The target is the ubiquitin-like domain-containing protein.

Target sequence: MTTEIEEKKPHPGGPLITVTVFAPRSPEPKTFQFRRNDTVGEAARQVADAFGYQAGNPSLATDDQVVLDRDKTLAGAQVRDGDQLHLVDVGGGV

Starting antibody Fv, numbered sequentially along each chain: VH: QVQLVQSGAEVKKPGASVKVSCKAFGYTFTSHYIHWVRQAPGQGLEWVGWIDPGSGETNYAQKFQGRVTMTRDTSISTAYMELSRLRSDDTAVYYCAREEYNNGNLSIWGQGTMVTVSS VL: DIQMTQSPSSVSASVGDRVTIACRASESVKDLVNWYQQRPGKAPQLLIYAANILQSGVPSRFSGSGSGTDFTLTINSLQPEDFATYYCQQDWSDSLTFGGGTKLEIK

Structure prediction before any mutation:
Amino acid sequence: MTTEIEEKKPHPGGPLITVTVFAPRSPEPKTFQFRRNDTVGEAARQVADAFGYQAGNPSLATDDQVVLDRDKTLAGAQVRDGDQLHLVDVGGGV
Amino acid sequence: QVQLVQSGAEVKKPGASVKVSCKAFGYTFTSHYIHWVRQAPGQGLEWVGWIDPGSGETNYAQKFQGRVTMTRDTSISTAYMELSRLRSDDTAVYYCAREEYNNGNLSIWGQGTMVTVSS
Amino acid sequence: DIQMTQSPSSVSASVGDRVTIACRASESVKDLVNWYQQRPGKAPQLLIYAANILQSGVPSRFSGSGSGTDFTLTINSLQPEDFATYYCQQDWSDSLTFGGGTKLEIK
């Protein structure tokens, strides 16, 4: 059990958003907190690491299977607090 | 619908303080940051700071650090900005504006409060 | 603080013209630039957020582009109600900053 959920919250870039992310071949999703100015690619990397995936070029997709642009900020990709997203690997041959 | 309504115009002397109020309507007050932005006559927009009405946390522009205090009263959905040790160059219209939750943009603005500081 | 430099500071144009207003950030703000319109005596109104996303209710003749440090607001086919002052603003930093404004006047 840890009493310290995060070392430090990102300060710049506005309020934290919380998302639920599903990963391939993992039965349980995980929740993540990001700053709206994090890029999709940066967030996806953290998600991949948390699930233990060795994704080469991870990204995130919506429930409608729209793959978000890794270079957009989460705000620019219109990710909102409470969204459900899916870990994908755009560079891994699928 | 969603609206921010500010207190009326103020005339102050140098050295005094002013406290401007901003009452929120039509949404959950604690779910959105409130920003304060001022505009001197004939000049551009200048960010003063924000307050998180849920926690009371604030962040002020460096220029105003030590002279501005932002507070809120969640029971009446009202944010406040108090500026102390007023100078003539603090004469401006002071706006409150609501930050859109996950976008960082200021989508809803109050009508503005003219604060005139004259000797 | 991140400096936002707008150009031009003013522009004269006619109804029907296409106008482009530029905004430059002193360091990368990715896509986190917003644009506001302010008519005389009124509060600013949000036009565009995240560089290129049109706020609800804003006419499609407004568009935004850019990423990193260089951003543009374009108004196609100017209308009489578009004569106003326009501001860019970055929200990459927790300390927001605005550009100096561009006043759009009727020619």
């Amino acid at each position: 059990m840890t009493t310290e959920i995060e070392e430090k919250k990102p300060h710049p870039g506005g309020p934290l958003i919380t998302v639920t992310v599903f990963a391939p071949r993992s039965p349980e999703p995980k929740t993540f907190q990001f700053r709206r100015n994090d890029t999709v690619g940066e967030a996806a990397r953290q998600v991949a690491d948390a699930f233990g995936y060795q994704a080469g070029n991870p990204s995130l997709a919506t429930d409608d299977q729209v793959v978000l642009d890794r270079d957009k900020t989460l705000a620019g990709a219109q990710v909102r607090d409470g969204d459900q997203l899916h870990l994908v690997d755009v560079g891994g041959g699928v | 619908q969603v609206q921010l309504v500010q207190s009326g115009a103020e005339v102050k002397k140098p050295g005094a303080s002013v406290k401007v109020s901003c009452k929120a309507f039509g949404y959950t007050f604690t779910s959105h940051y409130i920003h304060w932005v001022r505009q001197a006559p004939g000049q551009g927009l200048e960010w003063v700071g924000w307050i998180d009405p849920g926690s009371g946390e604030t962040n002020y522009a460096q220029k105003f650090q030590g002279r501005v205090t932002m507070t809120r009263d969640t029971s009446i959905s009202t944010a406040y900005m108090e500026l102390s040790r007023l100078r003539s160059d603090d004469t401006a219209v002071y706006y409150c504006a609501r930050e859109e939750y996950n976008n960082g943009n200021l989508s809803i603005w109050g009508q503005g409060t003219m604060v005139t500081v004259s000797s | 603080d991140i400096q936002m430099t707008q150009s031009p500071s003013s522009v004269s144009a006619s109804v029907g013209d296409r106008v482009t207003i530029a905004c430059r950030a002193s360091e990368s703000v990715k896509d986190l630039v917003n644009w506001y319109q302010q008519r005389p005596g009124k509060a600013p109104q949000l036009l565009i957020y995240a560089a290129n996303i049109l706020q609800s209710g804003v006419p499609s003749r407004f568009s935004g582009s850019g990423s990193g440090t260089d951003f543009t607001l374009t108004i196609n086919s100017l209308q009489p109600e578009d004569f106003a002052t326009y501001y860019c603003q970055q929200d990459w930093s927790d300390s927001l900053t605005f550009g100096g404004g561009t006043k759009l006047e009727i020619k």

None of these binders has been made or tested, and all structures and binding effects are computed predictions.

## Trial 1: heavy-chain Asn105→Ser

Heavy-chain Asn105, in CDR-H3, has no lasting contact with the target. Replacing it with serine is predicted to strengthen binding, and the variant becomes the baseline.

Serine makes no steady contact either, but heavy-chain Asn102 gains a hydrogen bond to the backbone of target Asp81, and light-chain Ile53 settles against target Gly76. Light-chain Asp91 loses its backbone hydrogen bond to target Arg36. The benefit is probably indirect, through the shape of the loop.

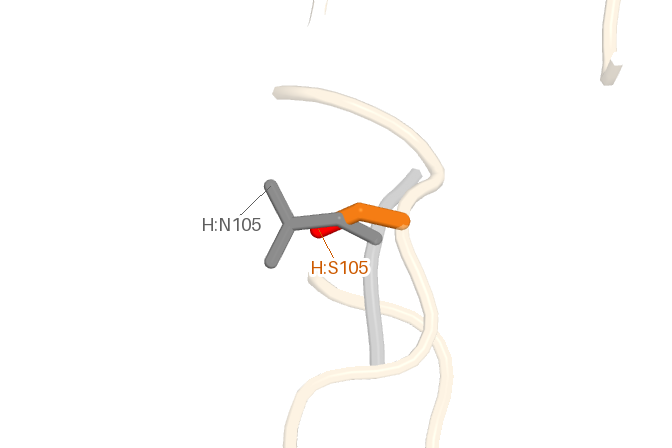
Heavy-chain Asn105→Ser is shown with the old side chain gray and the new one orange; target residues, blue in close-ups, are too distant to appear here. These views use one predicted model apiece and draw its polar contacts as dashes; the discussion ignores those that don't recur across predictions.

## Trial 2: heavy-chain Glu100→Asp

Heavy-chain Glu100, also in CDR-H3, lacks a steady partner on the target. With aspartate, computed binding goes up, and the replacement is carried forward.

Asp100 only grazes target Arg36, while the backbone hydrogen bond to that arginine passes from heavy-chain Asn103 to heavy-chain Tyr101. A shorter side chain of the same charge may let the loop fit better around Arg36.

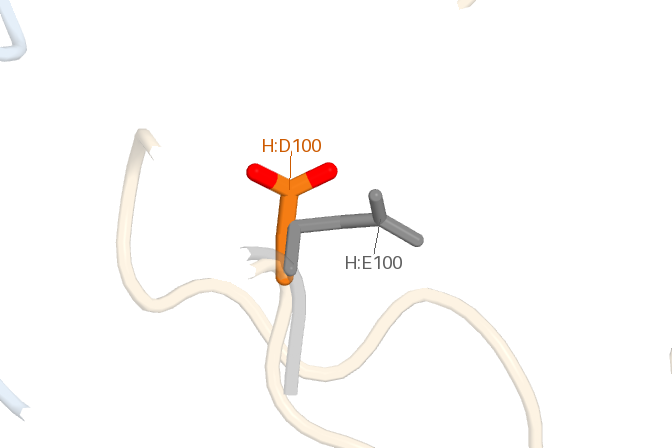
Heavy-chain Glu100→Asp is shown with no target residue near enough to draw.

## Trial 3: light-chain Ser93→His

Light-chain Ser93, in CDR-L3, brushes target His11. Histidine is predicted to be harmless but no better, so the baseline stands. The new ring finds no stable contact, suggesting that this side chain contributes little.

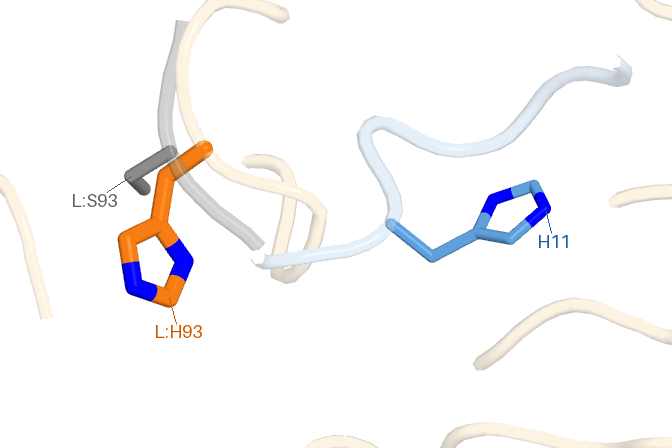
Light-chain Ser93→His is shown with target His11.

## Trial 4: light-chain Asp94→Ser

Light-chain Asp94, in CDR-L3, rests against target Pro12. Predicted binding is unchanged with serine, which is not kept. It lies against target Pro10 instead, apparently an even trade in which the negative charge matters little.

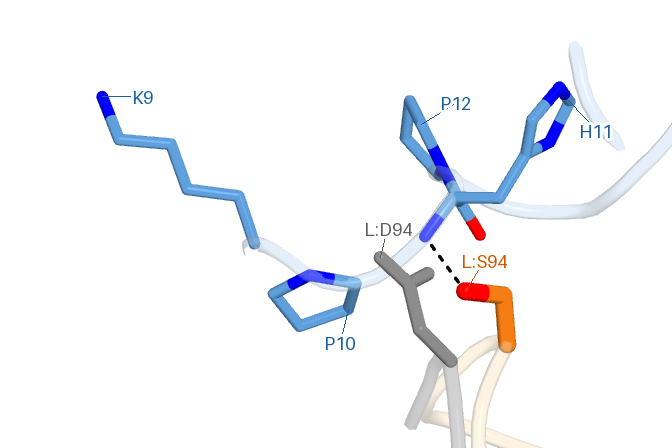
Light-chain Asp94→Ser is shown with target Lys9, Pro10, His11 and Pro12.

## Trial 5: heavy-chain Tyr33→Phe and light-chain Leu32→Tyr

Heavy-chain Tyr33, in CDR-H1, lies against target Gly14 and Pro15, and light-chain Leu32, in CDR-L1, against target Asn37 and Thr73. Together the replacements are predicted to weaken binding greatly, and both are dropped.

The variant cannot be placed reliably on the target. Tyrosine may be too bulky for the leucine's space, or the hydroxyl lost from heavy-chain Tyr33 may matter; the trial does not separate these effects.

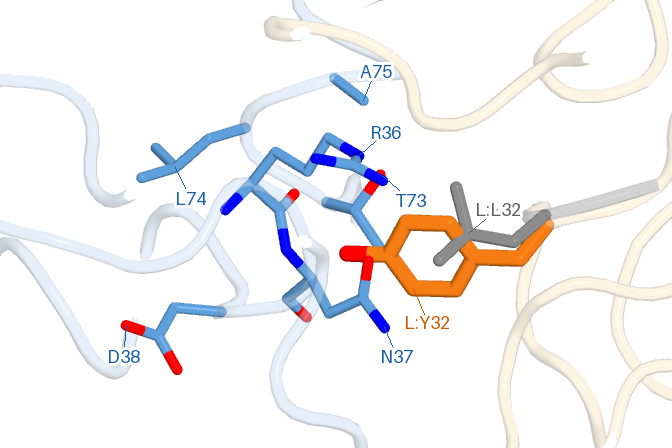
Light-chain Leu32→Tyr, laid onto the baseline's pose, is shown with target residues including Arg36, Asn37 and Thr73.

## Trial 6: light-chain Asp31→His and Ser93→His

Light-chain Asp31, in CDR-L1, sits against target Thr73 and hydrogen-bonds to its backbone and side chain, while light-chain Ser93 lightly touches target His11. Computed binding falls steeply with the paired histidines, and the baseline is retained.

No trustworthy bound structure emerges. Because Ser93→His alone is predicted to be tolerated, suspicion falls on position 31, where a ring may be unable to reproduce the carboxylate's hydrogen bonds.

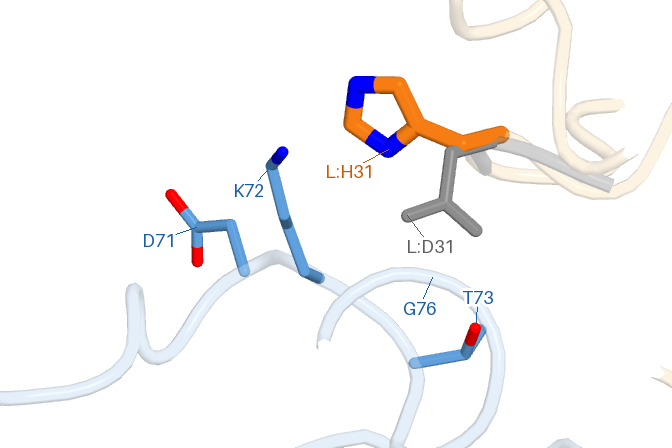
Light-chain Asp31→His is shown with target Asp71, Lys72, Thr73 and Gly76.

## Trial 7: light-chain Asp91→Ser and Leu96→Tyr

In CDR-L3, light-chain Asp91 now only skims target His11 and Asn37, and light-chain Leu96 has no persistent contact. The pair of replacements is predicted to be advantageous, and both enter the baseline.

Ser91 just reaches target Asn37, and Tyr96 just reaches target Arg36. Heavy-chain Asp100 gains a backbone hydrogen bond to Arg36, while heavy-chain Tyr33 loses its packing against target Pro15. A better fit around the arginine is plausible, but neither replacement can be credited alone.

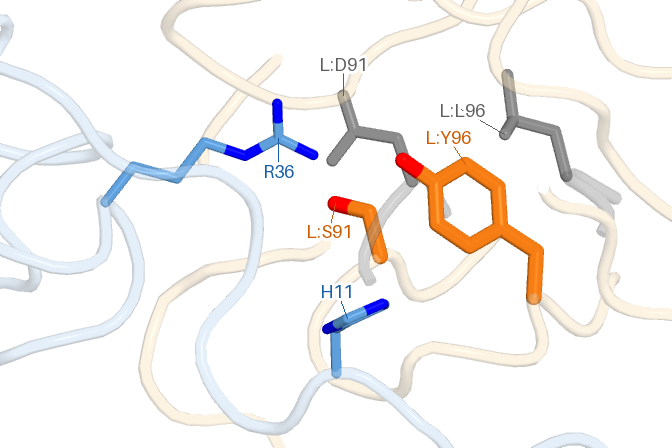
Light-chain Asp91→Ser and Leu96→Tyr are shown with target His11 and Arg36.

## Trial 8: light-chain Asp31→Gln

Light-chain Asp31 still hydrogen-bonds to the backbone and side chain of target Thr73. Glutamine, longer and uncharged, is predicted to be very damaging and is not adopted.

Gln31 touches target Lys72, Thr73 and Gly76 and keeps the bond to the Thr73 side chain, but loses the bond to its backbone. Heavy-chain Tyr33 regains target Pro15, and light-chain Trp92 meets Thr73. The added packing seems unable to make up for aspartate's geometry or charge.

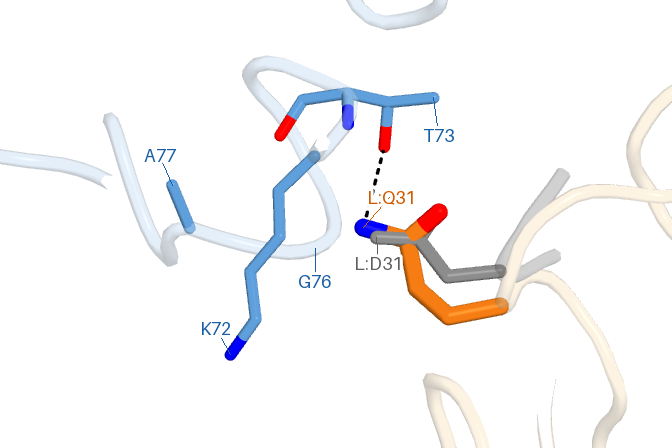
Light-chain Asp31→Gln is shown with target Lys72, Thr73, Gly76 and Ala77.

## Trial 9: light-chain Asp94→Ser

In the current baseline, light-chain Asp94 hydrogen-bonds to the backbone of target His11. Serine again leaves predicted binding about level and is not carried forward.

Ser94 grazes target Pro10, and heavy-chain Trp50 and Asn59 come to rest against the same proline. This packing may offset the lost hydrogen bond.

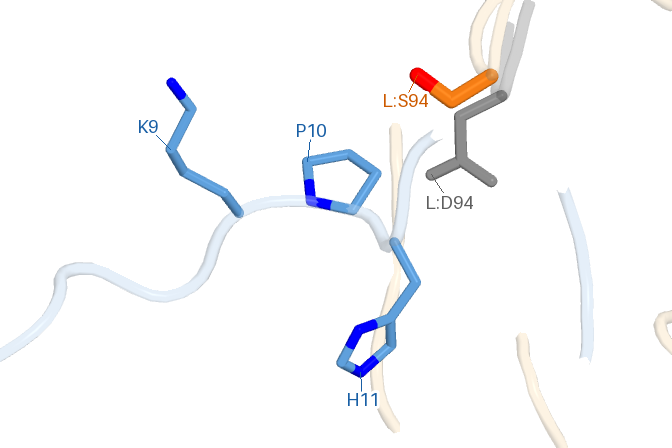
Light-chain Asp94→Ser is shown with target Lys9, Pro10 and His11.

## Trial 10: heavy-chain Glu99→Trp and light-chain Leu32→Glu

Heavy-chain Glu99, in CDR-H3, forms a salt bridge with target Arg36, and light-chain Leu32 contacts target Asn37 and Thr73. Predicted binding is sharply reduced, so neither replacement is kept.

The modelled complex is too uncertain to yield contacts. Tryptophan cannot form the salt bridge and adds bulk, while glutamate puts a charge where a nonpolar side chain fits. Either or both could be responsible.

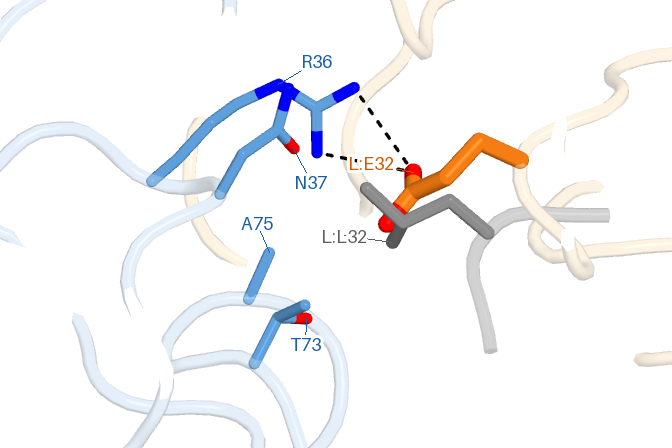
Light-chain Leu32→Glu is shown with target Arg36, Asn37, Thr73 and Ala75.

## Trial 11: heavy-chain Tyr101→Phe

Heavy-chain Tyr101, in CDR-H3, nestles against target Pro15, Ile17 and Asp81. Its hydroxyl bonds to the backbone of target Leu16, and its own backbone bonds to target Arg36. Phenylalanine is predicted to be tolerated without gain, and tyrosine stays.

Phe101 keeps everything except the hydroxyl's bond. Heavy-chain Trp50 also meets target His11, and light-chain Tyr96 hydrogen-bonds to Arg36. The ring probably matters more than the hydroxyl, although these new contacts may compensate.

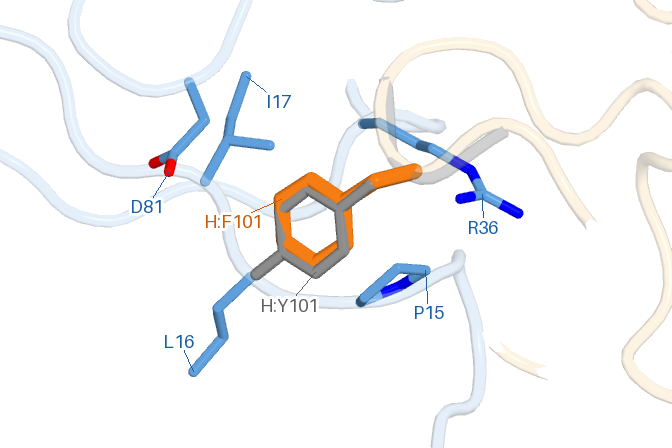
Heavy-chain Tyr101→Phe is shown with target Pro15, Leu16, Ile17, Arg36 and Asp81.

## Trial 12: light-chain Tyr49→His

Light-chain Tyr49, a framework residue, makes glancing contact with target Gln78. Computed binding holds steady with histidine, and the baseline stays. His49 has no regular target partner, so the original contact is probably dispensable.

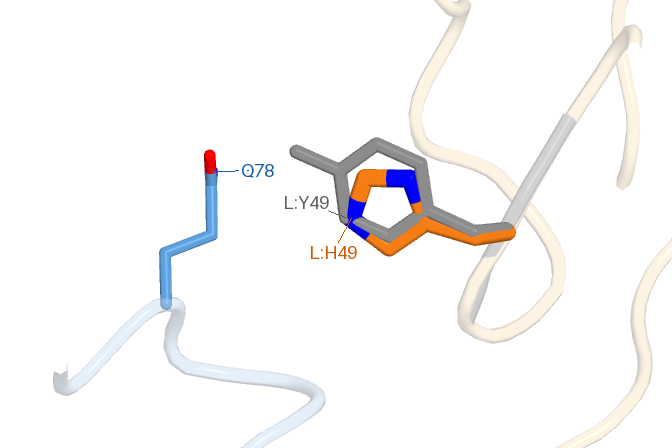
Light-chain Tyr49→His is shown with target Gln78.

## Trial 13: light-chain Asp31→Ala

Alanine removes the carboxylate through which light-chain Asp31 bonds to target Thr73. The replacement is predicted to be very harmful and is discarded.

The variant has no dependable placement on the target. Alanine is unlikely to crowd anything, so the loss of polar interactions is the likelier cause.

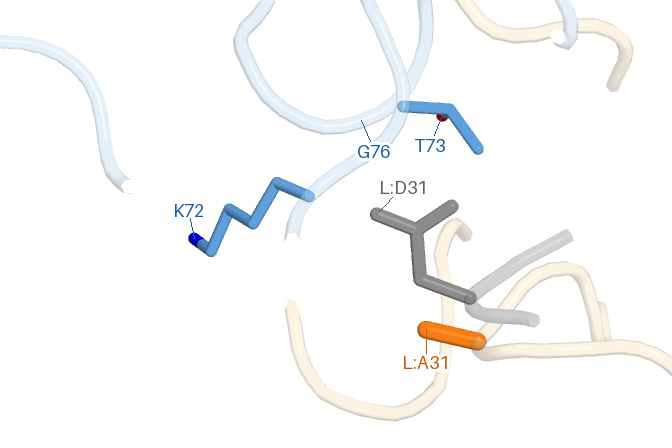
Light-chain Asp31→Ala is shown with target Lys72, Thr73 and Gly76.

## Trial 14: light-chain Asp31→Thr

Threonine places a compact side chain with a hydroxyl where light-chain Asp31 bonds to target Thr73. Computed binding goes far down, and aspartate remains.

The bound arrangement is again uncertain. Being small and polar appears insufficient, perhaps because a neutral, branched side chain cannot engage the backbone and hydroxyl of Thr73 as a carboxylate does.

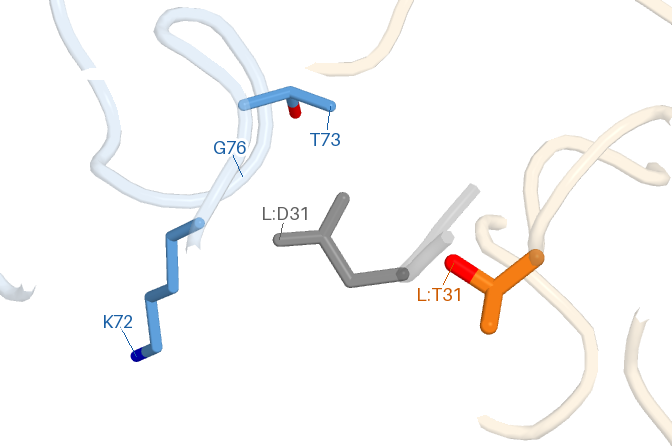
Light-chain Asp31→Thr is shown with target Lys72, Thr73 and Gly76.

## Trial 15: heavy-chain Thr58→Ser and Asn102→Asp

Heavy-chain Thr58, in CDR-H2, has no sustained target contact. Heavy-chain Asn102, in CDR-H3, leans on target Arg80 and hydrogen-bonds to the backbone of target Asp81. The pair is predicted to be neutral and is not retained.

Ser58 likewise lacks a steady partner, and Asp102 reproduces the asparagine's contacts, which probably explains the level result.

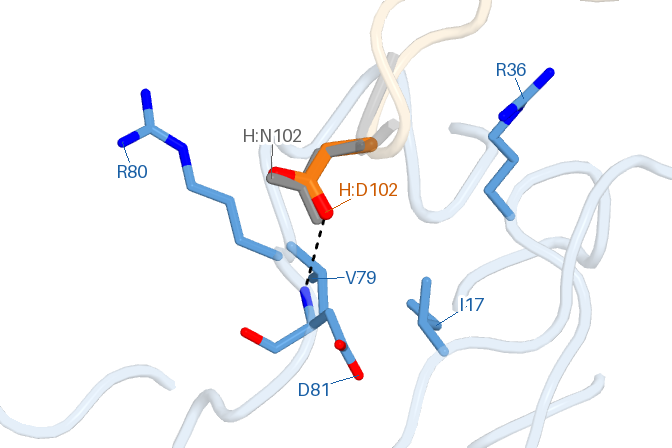
Heavy-chain Asn102→Asp is shown with target Ile17, Arg36, Val79, Arg80 and Asp81.

## Trial 16: heavy-chain Asn102→Asp

Heavy-chain Asn102, which contacts target Arg80 and Asp81, is now replaced on its own. Predicted binding is essentially unchanged, and the baseline holds.

Asp102 keeps the same packing and hydrogen bond. No salt bridge to Arg80 appears, suggesting that an acid placed beside an arginine does not automatically add anything.

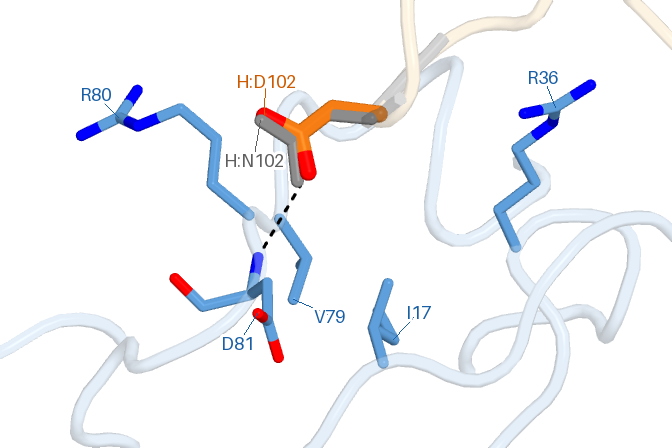
Heavy-chain Asn102→Asp alone is shown with target Ile17, Arg36, Val79, Arg80 and Asp81.

## The best design and what the predictions favor

The best design is the baseline from trial 7, carrying heavy-chain Glu100→Asp and Asn105→Ser with light-chain Asp91→Ser and Leu96→Tyr. Its predicted binding is much stronger than the starting design's, and its interface is modelled with confidence.

Final sequence: VH: QVQLVQSGAEVKKPGASVKVSCKAFGYTFTSHYIHWVRQAPGQGLEWVGWIDPGSGETNYAQKFQGRVTMTRDTSISTAYMELSRLRSDDTAVYYCAREDYNNGSLSIWGQGTMVTVSS VL: DIQMTQSPSSVSASVGDRVTIACRASESVKDLVNWYQQRPGKAPQLLIYAANILQSGVPSRFSGSGSGTDFTLTINSLQPEDFATYYCQQSWSDSYTFGGGTKLEIK

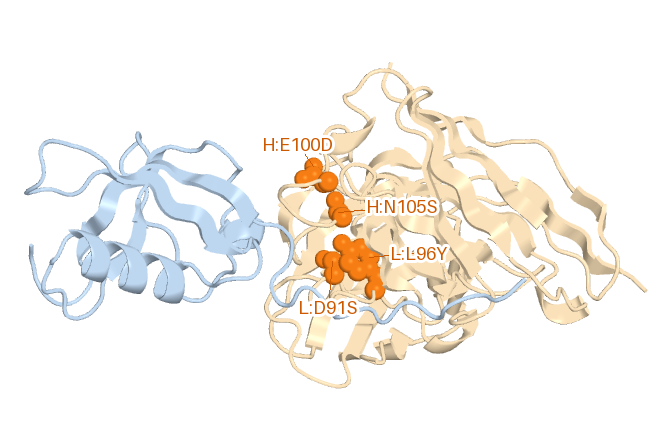
The whole final complex is shown with the target pale blue, the binder pale orange and the side chains that differ from the start as orange spheres.

The clearest preference is for aspartate at light-chain position 31, bonded to the backbone and side chain of target Thr73. Glutamine, alanine and threonine are each predicted to weaken binding greatly, as is histidine in a paired replacement. Nearby, light-chain Lys30 and Leu32 lie against Thr73, and light-chain Leu32 and Trp92 against target Asn37.

Around target Arg36, the favored arrangement is a salt bridge from heavy-chain Glu99 with backbone hydrogen bonds from heavy-chain Asp100 and Tyr101. The predictions prefer the short heavy-chain Asp100 and Ser105, and light-chain Ser91 with Tyr96. These side chains hardly touch the target and probably act by positioning the loops.

Heavy-chain position 101 suits an aromatic ring, tyrosine or phenylalanine, against target Pro15 and Ile17. Heavy-chain position 102 accepts asparagine or aspartate for its bond to the backbone of target Asp81. Light-chain positions 49, 93 and 94 tolerate the replacements tried, without predicted gain.

The predictions argue against giving up light-chain Asp31, even for extra packing. They also favor keeping light-chain Leu32 over a bulky or charged residue and leaving heavy-chain Tyr33 and Glu99 in place, though that evidence comes only from paired replacements.